# Substitutions in a Minibinder Against a CoA-Binding Domain Protein

The target is a CoA-binding domain-containing protein from Deinococci. Its binding site combines loops and helical segments, which present arginines, prolines and other nonpolar side chains to a 68-residue minibinder.

Target sequence: MNDQELRAYLSQAKTIAVLGAHKDPSRPAHYVPRYLREQGYRVLPVNPRFQGEELFGEEAVASLLDLKEPVDILDVFRPPSALMDHLPEVLALRPGLVWLQSGIRHPEFEKALKEAGIPVVADRCLMVEHKRLFRGPLPL

Starting binder sequence: GNKMKREYDNLFDFFLDALEEDDEKGALNVAEEAIKLFFGGSAEEFKKRFEKEFPKPDYLRKLRKLLH

Predicted starting complex, target first:
């Protein structure tokens, strides 16, 4: 996926769900979603460990199946070995884009999403890419 | 660089999560990946680094069980 395509997805997205969101502010799974909320995205935290707690202005849910609205980007902070267990939930959610954070790749998981028509970005930090693509105010 | 640090942070966070959940298989999978990527294949260097950064008795006990 090239920079023009990435910029289009990021500028059009409104809602980002975060699988594996964490409440510890020292973790990327916290400070990346916090950055995204500061950029104007609605950030939906998903982690069974924090179900019912408020994160990023939203109540955390236990599962992707508990989300009640369309998701433009699914931002994933889960180990590669857990990804296939999540695949049925991700396919049921049908996000516009799946983003696997730094160090997270799984060829079988990625292939299954591509075959289902769901684009995948892997092994990249969404915050870093957003800062690189949207430095300064956008024209208009 | 900073990309390697983010990979490192995520892998160690996943390892801590697996230990807290008593997921021995998940913890082994993450540790093996971290050892390969960041410790030159040395389980001993991974263990030393973890013990330095996370000196909590519960974590140390679980680590010793896992990587004895």
């Amino acid at each position: 996926m090239n920079d023009q395509e990435l910029r289009a997805y990021l500028s059009q997205a409104k809602t980002i769900a975060v699988l594996g969101a964490h409440k510890d502010p020292s973790r990327p799974a916290h400070y990346v979603p916090r950055y995204l909320r500061e950029q104007g995205y609605r950030v939906l935290p998903v982690n069974p460990r924090f179900q019912g707690e408020e994160l990023f202005g939203e109540e955390a849910v236990a599962s992707l199946l508990d989300l009640k609205e369309p998701v433009d980007i699914l931002d994933v902070f889960r180990p590669p070995s857990a990804l296939m267990d999540h695949l049925p939930e991700v396919l049921a959610l049908r996000p516009g884009l799946v983003w696997l954070q730094s160090g997270i790749r799984h060829p079988e998981f990625e292939k299954a999403l591509k075959e289902a028509g769901i684009p995948v970005v892997a092994d990249r930090c969404l915050m870093v890419e957003h800062k690189r693509l949207f430095r300064g105010p956008l024209p208009l | 660089g900073n990309k390697m640090k983010r990979e490192y942070d995520n892998l160690f966070d996943f390892f801590l999560d697996a230990l807290e959940e008593d997921d021995e298989k998940g913890a082994l999978n993450v540790a093996e990946e971290a050892i390969k990527l960041f410790f030159g294949g040395s389980a001993e260097e991974f263990k030393k680094r973890f013990e330095k950064e996370f000196p909590k008795p519960d974590y140390l006990r679980k680590l010793r069980k896992l990587l004895h």

All structures here are computer models, and every effect on binding is predicted from them rather than measured. Each round makes substitutions in the binder, starting from the best design so far, and is judged against that design.

## Round 1

Binder Glu7, in helix 1, lies against target Ser102 and Gly103, near the like charge of target Asp123. Does p.Glu7Ala affect how the binder binds?

Result: It seems to: predicted binding improves greatly, and the substitution is kept. Ala7 still touches target Ser102, and binder Val30 gains contact with target Pro79. A short side chain may fit better beside this loop, with relief of charge repulsion possibly contributing.

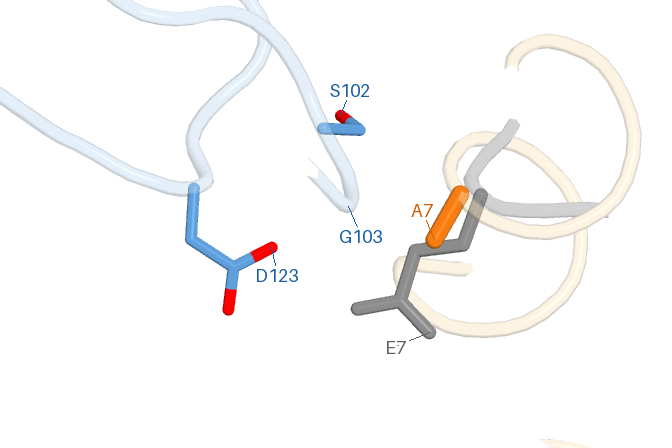
Close-up of p.Glu7Ala, with the old side chain in gray, the new one in orange, and target Ser102, Gly103 and Asp123 in blue. Throughout, dashed lines are the polar contacts of just the one model drawn; the discussion ignores those that don't recur across predictions.

## Round 2

Binder Glu20, in helix 1, forms a salt bridge with target Arg49. Does p.Glu20Trp render the binder less effective?

Result: Yes, it is predicted to be less effective, so Glu20 stays. Trp20 rests against target Arg49, while binder Glu21 stops packing there. Aromatic contact apparently cannot replace the charge pair.

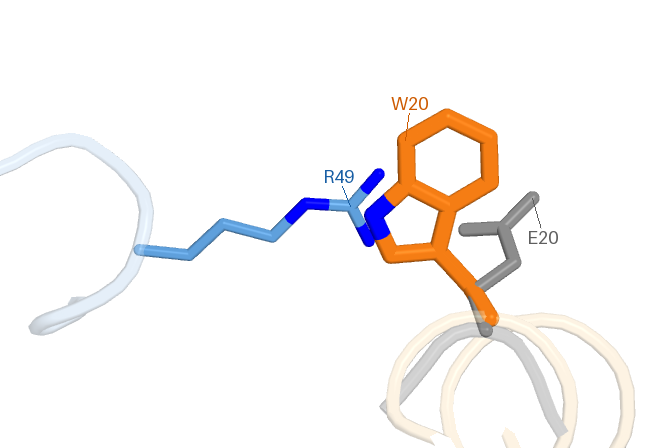
Close-up of p.Glu20Trp with target Arg49.

## Round 3

In helix 1, binder Asp13 and Asp17 both form salt bridges with target Arg27, and Asp17 also pairs with target Arg49. Can you tell whether p.Asp13Ser with p.Asp17Ser damages the interface?

Result: No damage is predicted: the pair likely benefits binding, and both are kept. Each serine hydrogen-bonds to target Arg27, which also gains packing from binder Leu16 and a salt bridge from binder Glu20. Smaller polar residues may let the arginine settle along the helix, though this round cannot separate their effects.

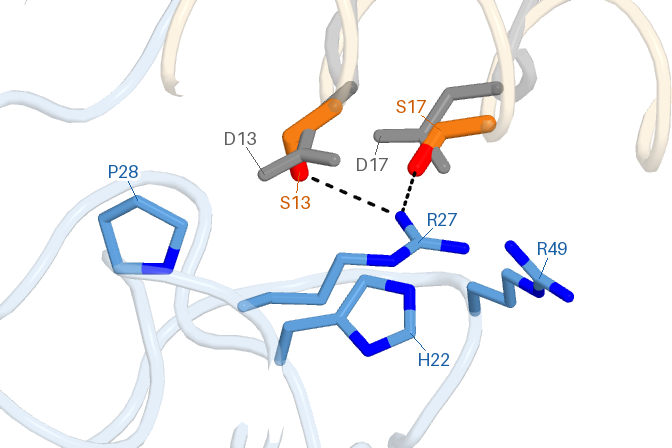
Close-up of p.Asp13Ser and p.Asp17Ser with target His22, Arg27, Pro28 and Arg49.

## Round 4

Binder Glu21, in helix 1, leans on target Arg49 and pairs with its charge. Does p.Glu21Trp affect binding?

Result: It seems to: modelled binding weakens sharply, so Glu21 stays. The binder shifts, and Trp21 lodges among target Leu19, Gly20, Asn47, Pro48, Arg78 and His86. Binder Arg6 loses target Cys125 and Val128, and binder Asn10 loses target Pro28. Accommodating the bulky ring probably costs more than its new contacts return.

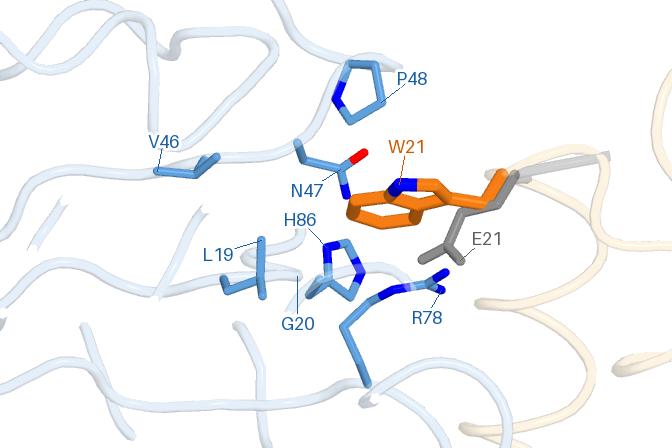
Close-up of p.Glu21Trp, the old binder laid onto the new pose, with target Leu19, Asn47, Pro48, Arg78 and His86.

## Round 5

Binder Ser17 hydrogen-bonds to target Arg27. Does p.Ser17Asp make the binder less effective?

Result: No; it is predicted to be about equally effective, and Ser17 stays. Asp17 regains salt bridges with target Arg27 and Arg49 and hydrogen-bonds to target His22. Since restoring it changes little, the gain in round 3 probably comes from p.Asp13Ser.

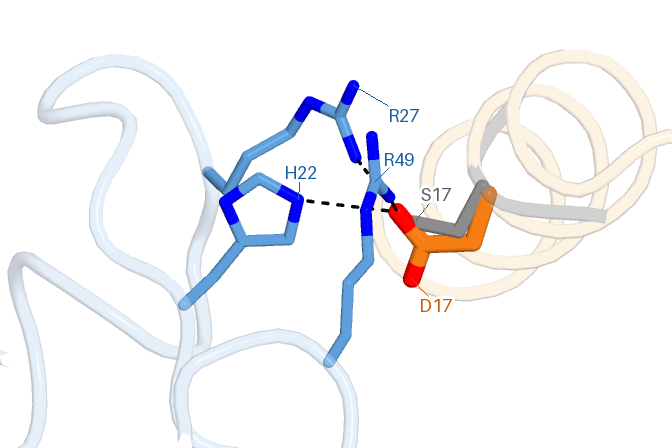
Close-up of p.Ser17Asp with target His22, Arg27 and Arg49.

## Round 6

Binder Ala7 touches target Ser102, and binder Asn29, in helix 2, touches target Ser81. Would p.Ala7Lys with p.Asn29Asp damage the interface?

Result: Yes, binding is expected to suffer, and neither is kept. Lys7 contacts target Ser102 and Gly103 and forms a salt bridge with target Asp123, while Asp29 still meets target Ser81. A long side chain at position 7 may be unwelcome whatever its charge, but Asp29 could also be responsible.

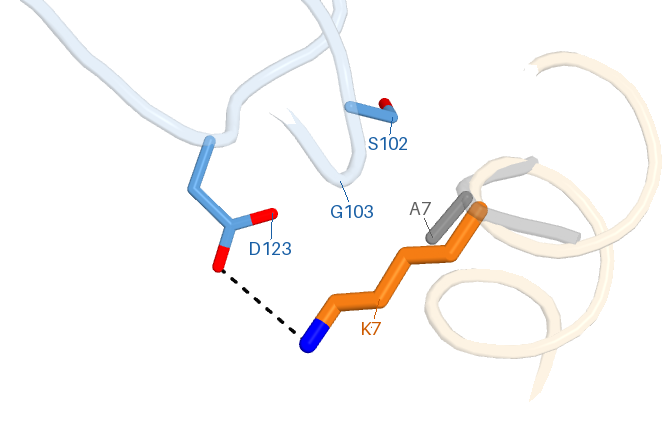
Close-up of p.Ala7Lys with target Ser102, Gly103 and Asp123.

## Round 7

Binder Ser13 and Ser17 both hydrogen-bond to target Arg27. Does p.Ser13Leu with p.Ser17Ala affect binding?

Result: It seems to: predicted binding weakens greatly, and both serines stay. The binder can no longer be placed reliably, so its contacts are unknown. Losing both hydroxyls beside the arginine is a plausible cause, as is leucine's bulk.

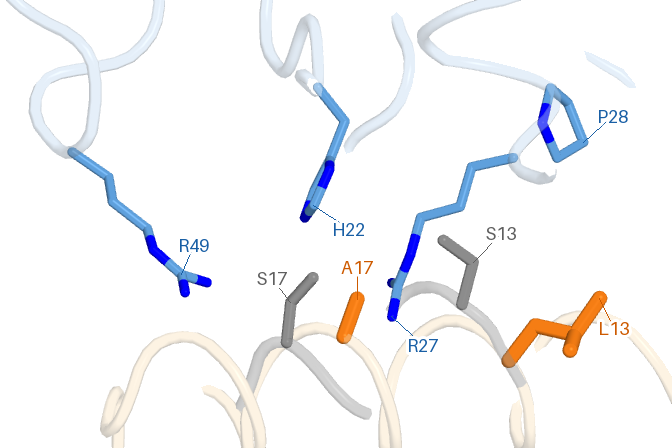
Close-up of p.Ser13Leu and p.Ser17Ala with target His22, Arg27, Pro28 and Arg49.

## Round 8

Binder Leu11, in helix 1, only grazes target Pro80, and binder Ala43, in helix 3, has no consistent target partner. Does p.Leu11Asp with p.Ala43Ile render the binder less effective?

Result: Yes, far less effective in the prediction, and both are dropped. No dependable bound arrangement emerges, so contacts cannot explain the loss. A charge replacing leucine, or extra bulk in helix 3, might disturb the binder's own packing.

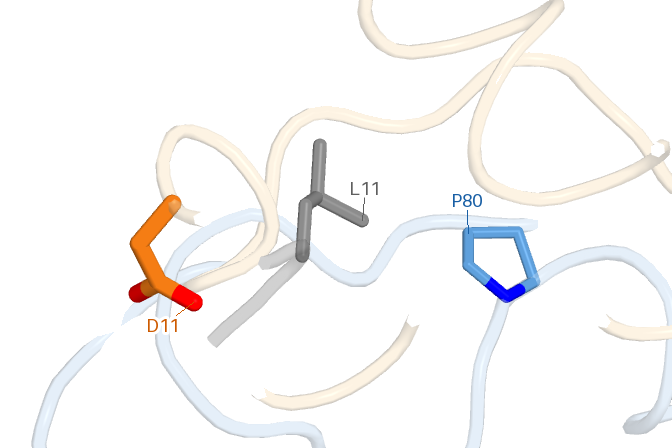
Close-up of p.Leu11Asp, the variant laid onto the earlier design's pose, with target Pro80.

## Round 9

Binder Glu20 now forms salt bridges with both target Arg27 and Arg49. Would p.Glu20Met damage the interface?

Result: Yes, computed binding suffers badly, so Glu20 stays. Met20 makes no lasting contact with the target. As with tryptophan, a neutral side chain seems a poor substitute for a carboxylate between two arginines.

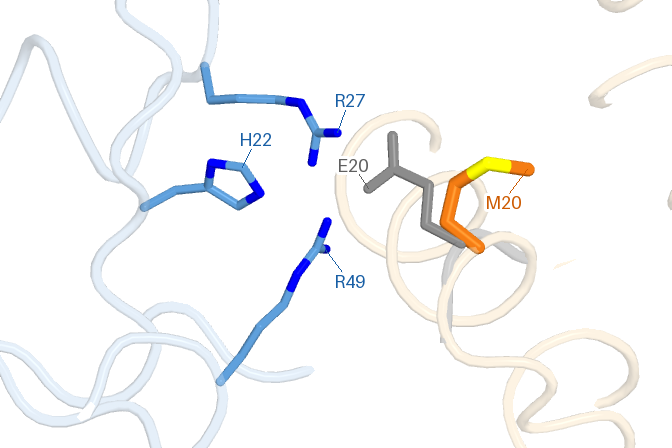
Close-up of p.Glu20Met with target His22, Arg27 and Arg49.

## Round 10

Binder Phe14, in helix 1, nestles against target Phe77, Arg78, Pro79 and Ile104. Does p.Phe14Gln affect binding?

Result: It seems to: predicted binding becomes much weaker, so Phe14 stays. Gln14 touches target Arg78 and hydrogen-bonds to the backbone of target Phe77. Binder Asn10 loses its packing on target Pro28 and Phe77, and binder Ser13 loses a hydrogen bond to target Arg27. The phenyl ring probably anchors the helix on this largely nonpolar patch.

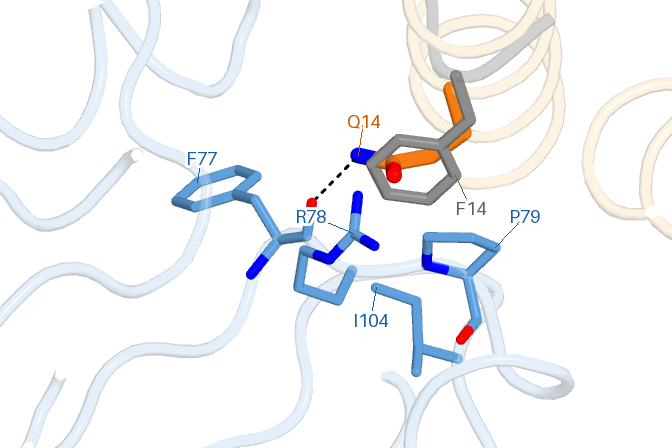
Close-up of p.Phe14Gln with target Phe77, Arg78, Pro79 and Ile104.

## Round 11

Binder Glu32, in helix 2, has no regular contact with the target. Does p.Glu32Lys make the binder less effective?

Result: No; it is modelled as about equally effective, and Glu32 stays. Lys32 finds no target partner either, which probably explains why reversing the charge matters so little.

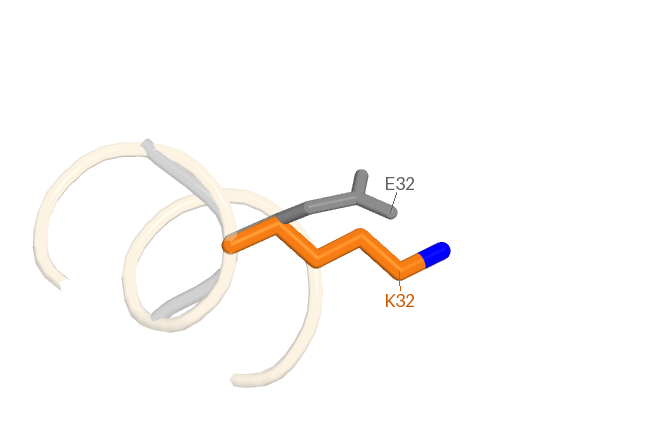
Close-up of p.Glu32Lys, with no target residue near enough to draw.

## Round 12

Binder Ser17 hydrogen-bonds to target Arg27, while binder Glu20 bridges target Arg27 and Arg49. Would p.Ser17Phe with p.Glu20Asp harm the interface?

Result: Yes, binding is predicted to suffer, and neither is kept. Phe17 lies against target Asn47 and Arg49, while Asp20 scarcely reaches either arginine. Aspartate may be too short despite its charge, although the ring at position 17 could also interfere.

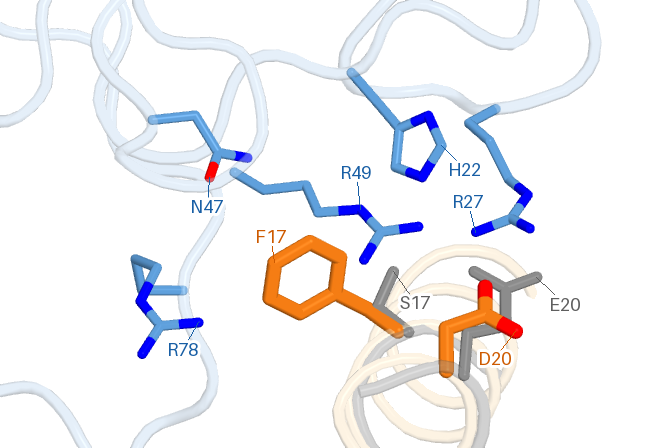
Close-up of p.Ser17Phe and p.Glu20Asp with target Arg27, Asn47 and Arg49.

## Round 13

Binder Leu11 makes only glancing contact with target Pro80. Does p.Leu11Tyr affect binding?

Result: It seems to: predicted binding improves, and Tyr11 is carried forward. It packs against target Pro80 and Gly103 and hydrogen-bonds to the glycine's backbone. Tyrosine likely suits this spot by offering a ring to the proline and a hydroxyl to the loop.

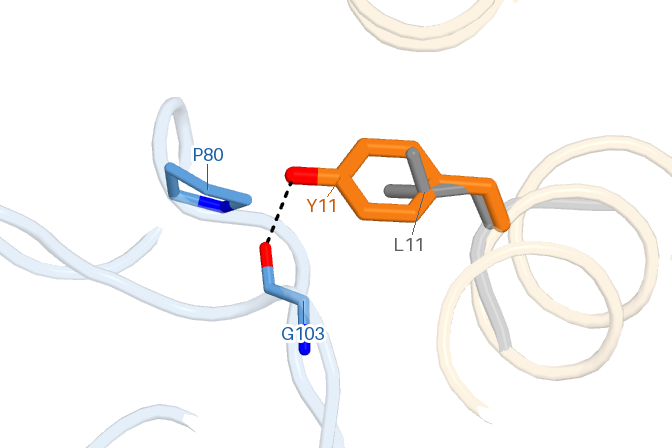
Close-up of p.Leu11Tyr with target Pro80 and Gly103.

## Round 14

Neither binder Phe12, in helix 1, nor binder Gly26, in helix 2, consistently touches the target. Does p.Phe12Met with p.Gly26Glu render the binder less effective?

Result: No, it is predicted to be more effective, and both are kept. Glu26 forms a salt bridge with target Arg78 and rests on target Pro79, while Met12 stays out of the interface. The new charge pair is a plausible reason, but neither substitution is tested alone.

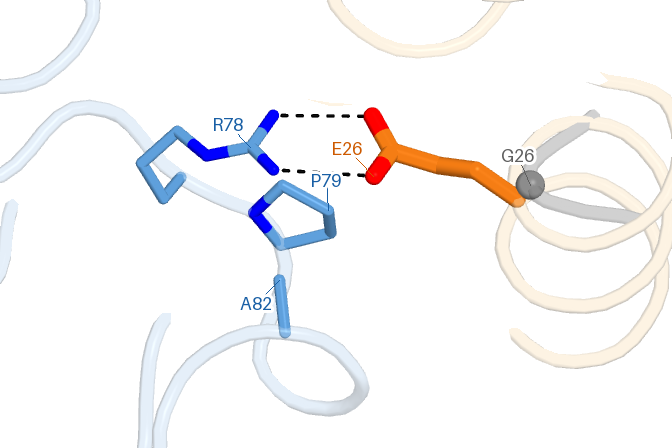
Close-up of p.Gly26Glu with target Arg78, Pro79 and Ala82.

## Round 15

In helix 1, binder Arg6 lies against target Cys125 and Val128. Binder Asn10 touches target Pro28 and Phe77 and hydrogen-bonds to the backbone of target Ser102. Would p.Arg6Ser with p.Asn10Tyr damage the interface?

Result: Yes, binding is expected to suffer greatly, and both are dropped. Ser6 merely brushes target Ser102. Tyr10 keeps the earlier packing and hydrogen-bonds to target Gln101, but loses the backbone bond. That loss, the missing arginine packing, or both may account for the decline.

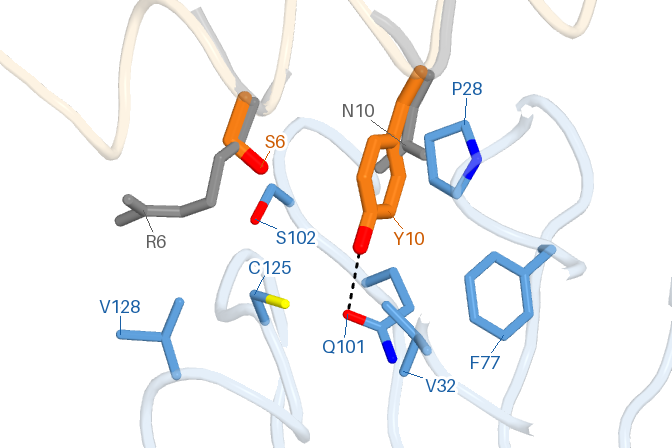
Close-up of p.Arg6Ser and p.Asn10Tyr with target Pro28, Phe77, Gln101, Ser102, Cys125 and Val128.

## Round 16

Binder Ser13 hydrogen-bonds to target Arg27, and binder Phe14 covers the patch around target Phe77 and Ile104. Does p.Ser13Trp with p.Phe14Glu affect binding?

Result: It seems to: modelled binding weakens severely, and neither is kept. Trp13 lies on target Arg27 and Pro28, while Glu14 pairs with target Arg78 and touches target Pro79. Binder Asn10 and Leu16 both lose packing contacts. The new interactions apparently cannot offset the lost hydrogen bonds and nonpolar contacts, though each substitution's share is unknown.

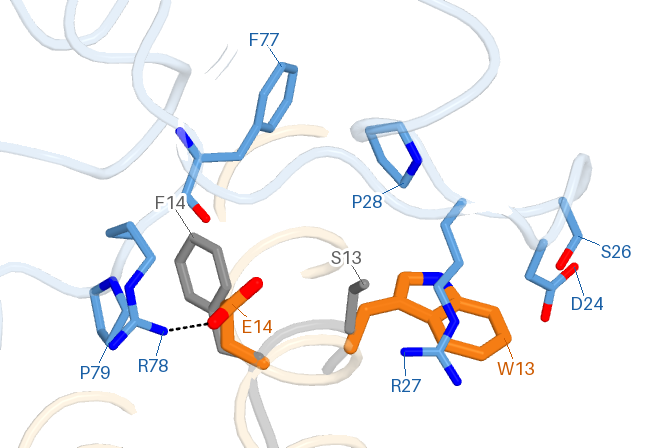
Close-up of p.Ser13Trp and p.Phe14Glu with target Arg27, Pro28, Phe77, Arg78 and Pro79.

## Round 17

Binder Ala7 touches target Ser102, and binder Glu21 packs and pairs with target Arg49. Does p.Ala7Asp with p.Glu21Asp make the binder less effective?

Result: No; it is predicted to be about equally effective, and neither is adopted. Asp21 preserves the salt bridge, and Asp7 hydrogen-bonds to the backbone of target Gly103 despite lying near target Asp123. Binder Glu20 and Tyr59 gain hydrogen bonds, while binder Glu33 loses target Pro80. Length may matter more than charge at position 7, although the two substitutions could offset each other.

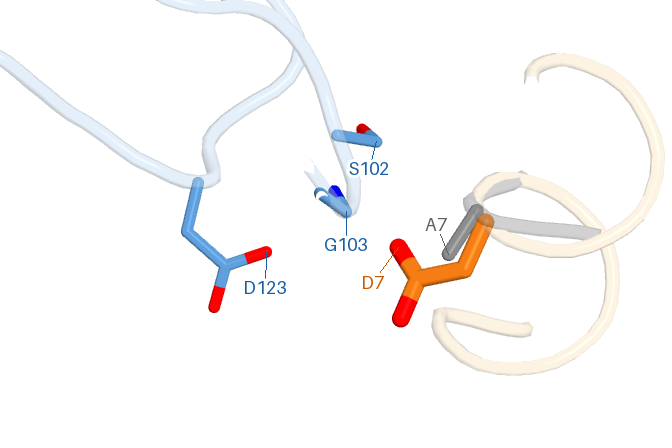
Close-up of p.Ala7Asp with target Ser102, Gly103 and Asp123.

## The best design and what the target favors

The best design overall comes from round 14 and carries p.Glu7Ala, p.Leu11Tyr, p.Phe12Met, p.Asp13Ser, p.Asp17Ser and p.Gly26Glu. It is predicted to bind far better than the start, with a confidently modelled interface.

Final binder sequence: GNKMKRAYDNYMSFFLSALEEDDEKEALNVAEEAIKLFFGGSAEEFKKRFEKEFPKPDYLRKLRKLLH

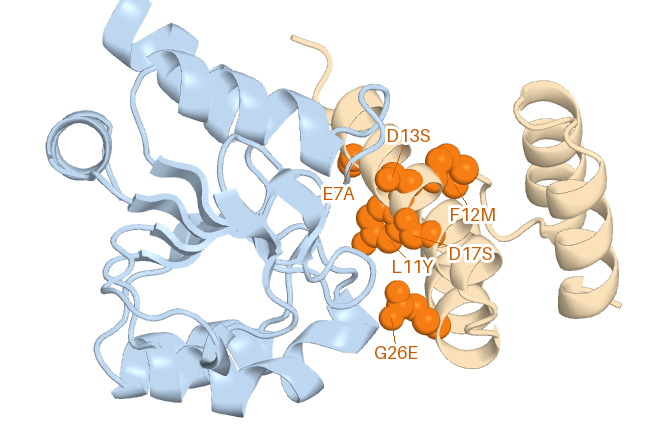
The whole final complex, with the target in pale blue, the binder in pale orange, and side chains that differ from the start as orange spheres.

The predictions favor an interface carried mainly by binder helix 1. At its center, they favor phenylalanine at position 14 for the target's nonpolar patch and tyrosine at 11 for target Pro80 and Gly103. Toward target Arg27 and Arg49, they favor a small polar residue at binder position 13, serine or aspartate at 17, glutamate at 20 and an acidic residue at 21. Position 7 does best with a short side chain. Binder Arg6, Asn10 and Glu26 also appear useful, on the evidence of paired substitutions only.

The predictions disfavor polar replacements at binder position 14, nonpolar ones at 20, a bulky ring at 21 and, less certainly, large side chains at 7 or 13. Added contacts are a poor trade when they displace those already holding the helix in place.